The starting design is an 80-residue minibinder that rests its helices 1 and 3 against a DUF2247 family protein from Bacilli.

Target sequence: MDITKFKENDIPFSWNELKLGRFGFLDRDFYLQRIWNDEVVMKYILAYLTKNENEENPYLWELGSLFKPYDENEIFRLLDLVAGSSENDLKSYYRWRWVLVNDLLNSIMDKGYVDALLEISEFWLDLKFPVDMPFQFQGVENQLTPQEFYTEEYLSKVVLSHKNWLAAEKERVR

Starting design: MRFFSSSSGFDEAFIPFYLIQYIRLLRKLPGNPDAFLDVLEKDESDFLELLRENGVSDKTIDDVAEFFAVFKAQIKKRKK

Here is the predicted structure of the unmutated complex.
């Protein structure tokens, strides 16, 4: 998962998105696993400071001063201070989810329909099947048999549903 | 079948999720398609027997068998 995918899709990427990419997200309704390690986070911070020599936030300069081996608790503490407030975490979760679903649709584009539908199923399983997902697992809340589900025709319907969902969700994640 | 247990408080509603995780784990194993097919057929036989022993509905057992058939057919195509 590449940071540039936020910019390529006009999805904001702030310090709180960087924080969630490293540390994940969990509340009553939603789950996001940890995507990045400390090296990805530190590379981004150092690149930012190189381009922004007049940066005034002392916590960003403290982050940029850390040396290997990194203490993830110290990175979390400083990045949380840089991001400001956890009240933005849900919005950042929606932004992350949008980018991940968009990337999923691109990744399945040239796959056979069985592989594609399995990958989509695995994706929503990994996100712990949030109530607002645009997907139903085979035989869960539907009467589709495996032979009816794992078809080119059904994949087309699933892809369309995800594309429509992405269009609707994009207004929320701006 | 290390993923499926007869004594663990098995809930029929979770079978679809177990199958997805099973296939994901199988695909990560090193080896060739023939080895995967043999493992898949053995695990299918064991799992269907387990479901019958636990009184799982005939509809669900048929759906599970169809799921395995879909995936076995895919593997056989990739050998060619």

Helix 1 lays P16, F17, I20, Q21 and I23 across a largely hydrophobic target surface that includes L118, L125, F137 and V140. Its R24 and R27 form salt bridges with the target's acidic E122, D126 and D115. Helix 3 covers the target's V114, P146, Q147 and Y150. Throughout, residues numbered up to 80 belong to the binder and higher numbers to the target.

All structures and effects on binding described here come from computational prediction, not from experiment. Each mutant is built on and compared with the template, the best design up to that point.

Mutant 1 is I20T/R24K/E66L. In the template, I20 lies against S121, E122 and F137, R24 pairs with E122 and D126, and E66 touches P146. The combination is predicted to be severely damaging, and no reliable binding mode emerges. Threonine offers less nonpolar surface and lysine may bridge two carboxylates less well than arginine, but the individual effects cannot be separated.

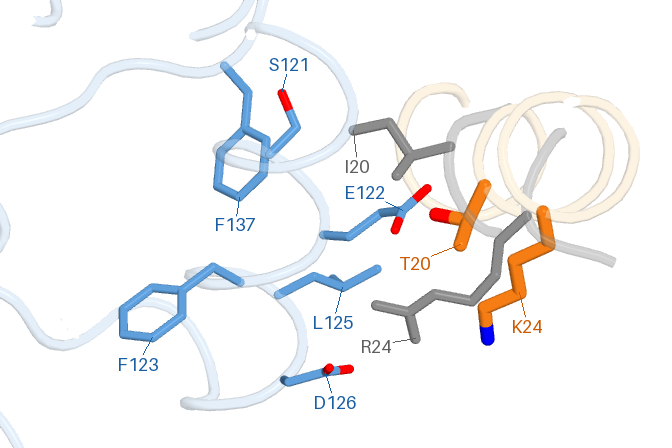
I20T and R24K, overlaid on the template's pose near S121, E122, D126 and F137, with old side chains gray, new ones orange and target residues blue. Each close-up shows one of several predicted models, with close polar atoms joined by dashes; the description keeps to bonds found in a majority of the models.

Mutant 2 carries only E66Q, at the helix 3 position that touches P146. This mutation is predicted to be advantageous, and the mutant becomes the template. Q66 touches the same proline, so the contacts do not explain the gain. A neutral amide may be easier than a carboxylate to shield from water beside this acidic target.

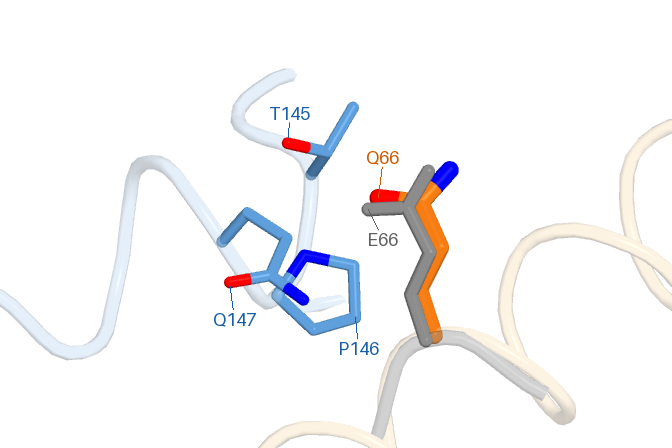
E66Q beside the target's T145, P146 and Q147.

Mutant 3, I20Q/F67I/Q74M, changes I20 together with F67, which leans on P146 and Y150, and Q74, which touches V114 and hydrogen-bonds to D115. The predicted effect is highly damaging, leaving the binder's placement uncertain. A polar group at position 20 and the loss of an aromatic ring at position 67 could both weaken hydrophobic packing.

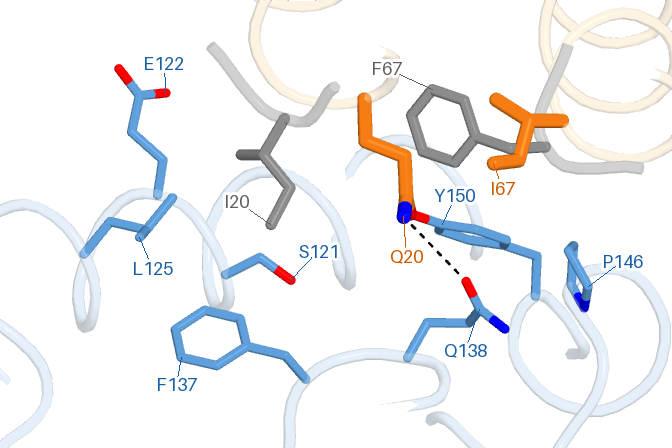
I20Q and F67I with the target's S121, E122, F137, P146 and Y150.

In mutant 4, I20S/F71W/Q74K, positions 20 and 74 change alongside F71, whose ring sits among V114, L118 and Y150. These mutations are predicted to be very damaging, and the complex is not modelled with confidence. Serine may leave a gap and tryptophan may crowd its neighbours, outweighing any attraction between K74 and D115.

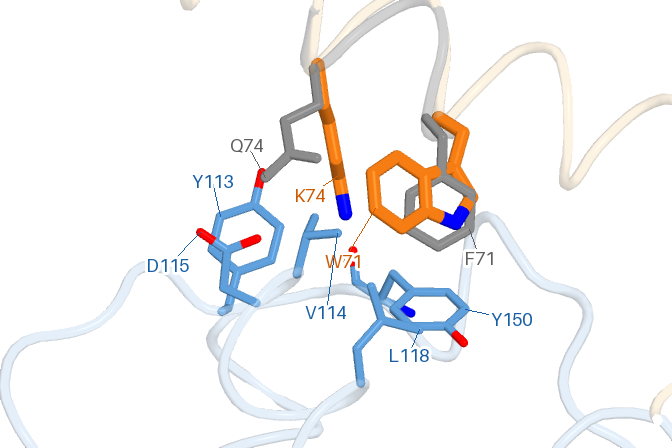
F71W and Q74K, overlaid on the template's pose near V114, D115, L118 and Y150.

Mutant 5 is F17Y/Q66R/Q74L. F17 nestles against L125, F137 and V140, while Q66 touches P146 and Q74 contacts V114 and D115. The set is predicted to be strongly damaging. Y17 keeps the same partners and R66 adds a backbone hydrogen bond with Q147, but L74 cannot hydrogen-bond to D115. Elsewhere, F71 loses V114 and Y150, and R27 loses L118. The interface appears to loosen, although no single cause stands out.

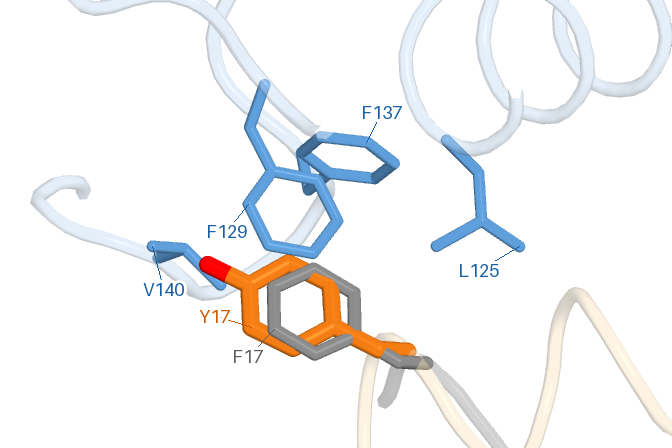
F17Y among the target's L125, F129, F137 and V140.

Mutant 6, P16E/F17W/F67G, replaces the rings of F17 and F67 as well as P16, which sits against G139 and V140. A severely damaging effect is predicted, with no dependable docked structure. Plausible causes include a charge beside a nonpolar loop, an oversized ring at position 17, and a glycine that removes packing and destabilizes helix 3.

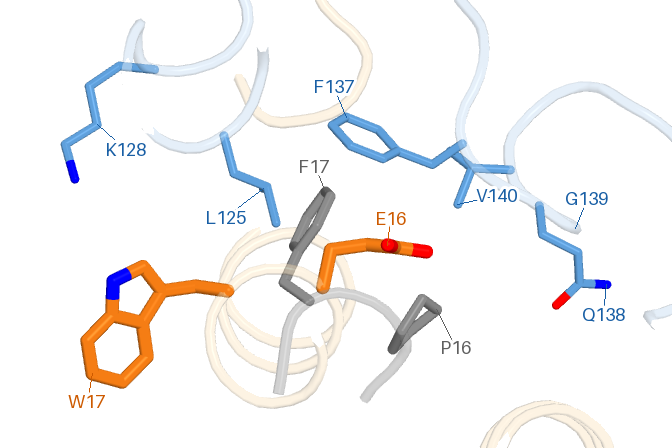
F17W and P16E near the target's L125, F137, G139 and V140.

Mutant 7 has the single mutation F17I, in the patch formed by L125, F137 and V140. It is predicted to be damaging. I17 only grazes L125 and F137, and I20 loses contact with E122. Hydrophobicity alone seems insufficient here, probably because a short, branched side chain lacks the reach and flat face of phenylalanine.

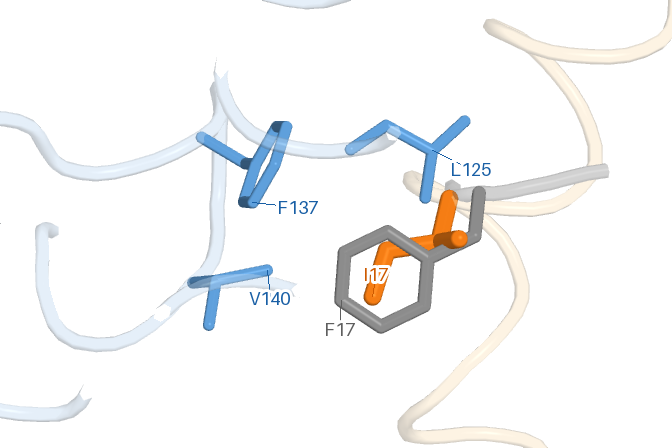
F17I facing the target's L125, F137 and V140.

Mutant 8, A13L, enlarges a helix 1 residue that just brushes V140. The mutation is predicted to be tolerated, with essentially no change, and the template is kept. L13 makes no persistent contact with the target, which suggests that this position lies outside the working interface.

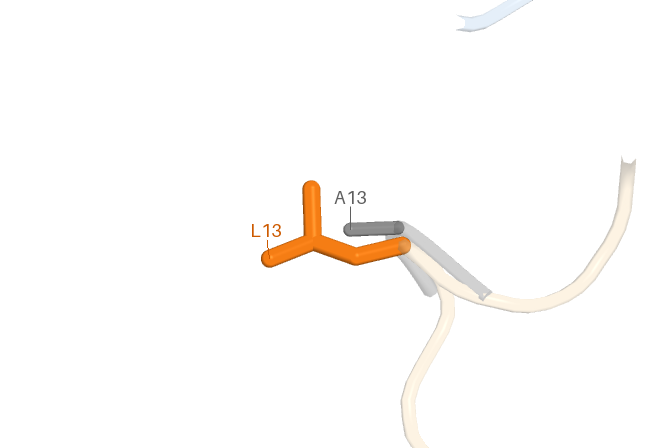
A13L, with no target residue close enough to be drawn.

Mutant 9 introduces P16V where the proline meets G139 and V140. Despite the similar size of the two residues, the change is predicted to be highly damaging. V16 still touches V140 and A13 now rests on it, but F17 loses V140 and I23 loses L118. Proline may therefore set the local shape of helix 1 and help position the residues that follow.

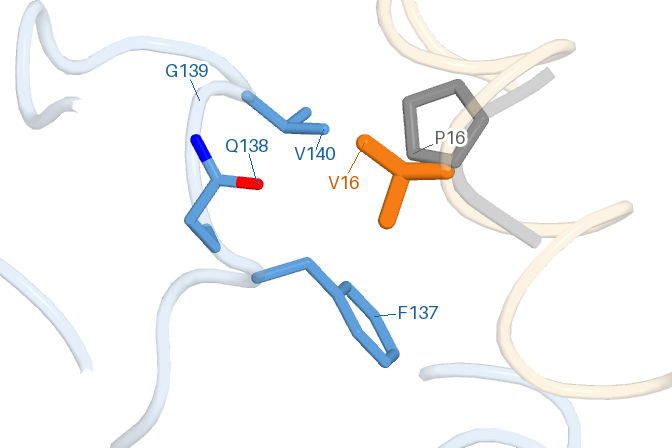
P16V beside the target's F137, Q138, G139 and V140.

Mutant 10 is R24P/R27Q/K77R. R24 pairs with E122 and D126, R27 pairs with D115 and touches L118, and K77 has only marginal contact with Y113. Together the mutations are predicted to be severely damaging, and no credible pose is found. Neither proline nor glutamine can form a salt bridge, and a proline this far into helix 1 probably distorts it.

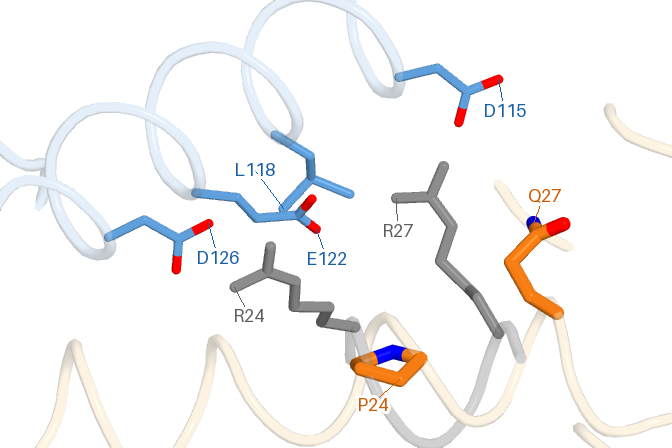
R27Q and R24P, overlaid on the template's pose near D115, L118, E122 and D126.

Mutant 11, F17V/F67Y/V70I, alters F17 and F67 along with V70, which is surrounded by V114, P146, Q147 and Y150. The predicted result is strongly damaging. V17 trades its former partners for F129, Y67 keeps Y150 but not P146, and I23 loses L118. I70 retains the valine's contacts, and Q66 gains a hydrogen bond to the Q147 backbone. Given the effect of F17I, the small residue at position 17 is a likely contributor.

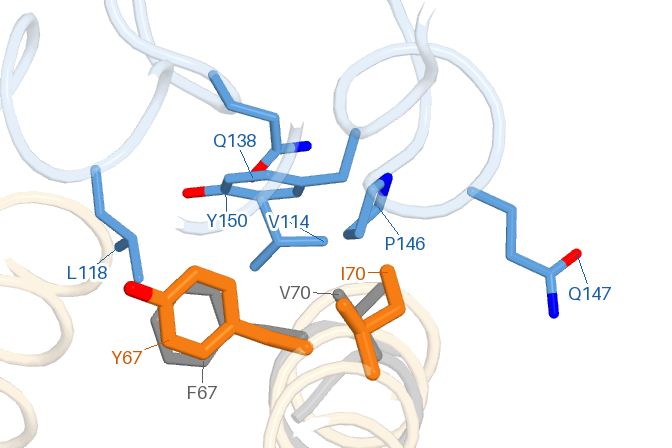
V70I and F67Y with the target's V114, P146, Q147 and Y150.

Mutant 12 combines I20N/Q21Y/D63Q. I20 lies against S121, E122 and F137, Q21 rests on L125, and D63 touches P146 and hydrogen-bonds to Q138. This set is predicted to be very damaging, and the binder finds no well-defined position. Every polar replacement of I20 has coincided with such a result, which suggests a need for nonpolar bulk there, although I20 is never changed alone.

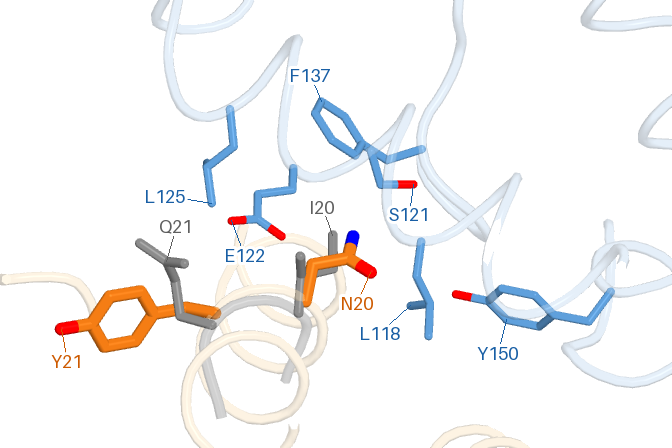
I20N and Q21Y near the target's S121, E122, L125 and F137.

Mutant 13 is F14N/V70I/F71M. F14 has no lasting target contact, whereas V70 and F71 share the surface around V114 and Y150, with F71 also reaching L118. The combination is predicted to be advantageous and becomes the new template.

N14 stays clear of the target, I70 keeps the valine's partners, and M71 touches only L118. Q66 gains the hydrogen bond to the Q147 backbone, while R27 loses L118, F67 loses P146 and Q74 loses its hydrogen bond to D115. A larger residue at 70 next to a flexible one at 71 may seat helix 3 better, and N14 may remove exposed hydrophobic surface. None of these mutations can be credited individually.

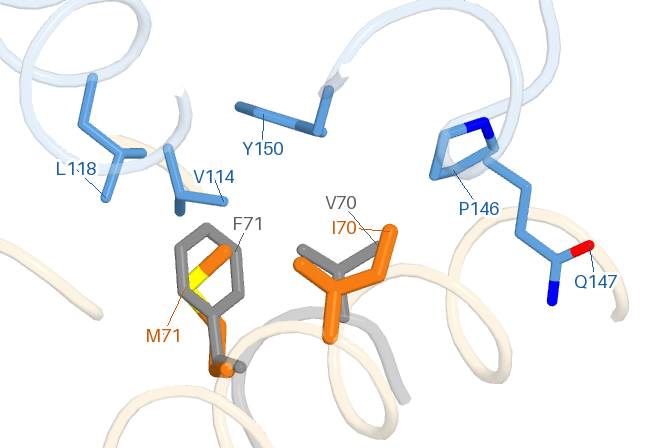
V70I and F71M against the target's V114, L118, P146, Q147 and Y150.

Mutant 14 carries Q66R alone. In the current template, Q66 lies along P146 and Q147 and hydrogen-bonds to T145 and the Q147 backbone. The mutation is predicted to be severely damaging, and the binding mode becomes uncertain. Arginine is probably a poorer match for this site than the shorter, neutral amide. Its presence in mutant 5 may also have contributed to that result, even though it made contacts there.

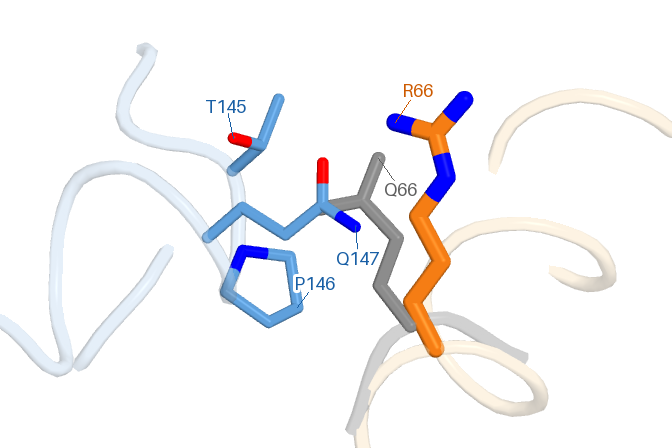
Q66R beside the target's T145, P146 and Q147.

Mutant 15, Q74E, changes a residue that now touches only V114. The mutation is predicted to be tolerated, leaving binding about the same, and is not carried forward. E74 keeps the V114 contact while bringing a negative charge close to D115. The position may be exposed enough for water to screen the repulsion.

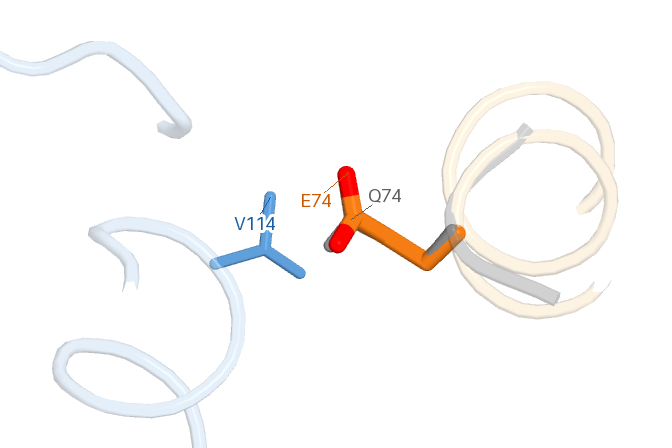
Q74E next to the target's V114.

The best design overall is mutant 13, which differs from the start by F14N/E66Q/V70I/F71M. It is predicted to bind better than the starting design, through a confidently modelled interface.

Final design: MRFFSSSSGFDEANIPFYLIQYIRLLRKLPGNPDAFLDVLEKDESDFLELLRENGVSDKTIDDVAQFFAIMKAQIKKRKK

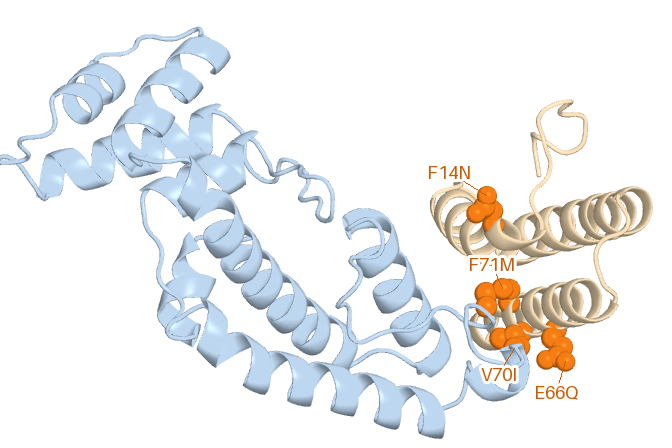
The whole final complex, with the target pale blue, the binder pale orange and the side chains that differ from the start shown as orange spheres.

For this target, the predictions favor a hydrophobic contact surface flanked by arginines. On helix 1, they favor proline at 16 against V140 and phenylalanine at 17 against L125, F129, F137 and V140, both supported by single mutations. I20 and I23 continue the packing over S121, E122 and L118. R24 and R27, with R78 from helix 3, pair with the acidic D115, E122 and D126. Support for I20, R24 and R27 comes only from combined mutations and the modelled contacts.

On helix 3, the predictions favor glutamine at 66, where it can hydrogen-bond to T145 and the Q147 backbone, beside the hydrogen bond from D63 to Q138. They also favor the nonpolar group of F67, I70 and M71 over V114, L118, P146 and Y150. Position 13 accepts leucine and position 74 accepts glutamate, with no predicted benefit. The changes to avoid are valine at 16, small branched residues at 17 and a charged residue at 66, especially arginine. With less certainty, the predictions also disfavor polar residues at 20 and removal of the helix 1 arginines.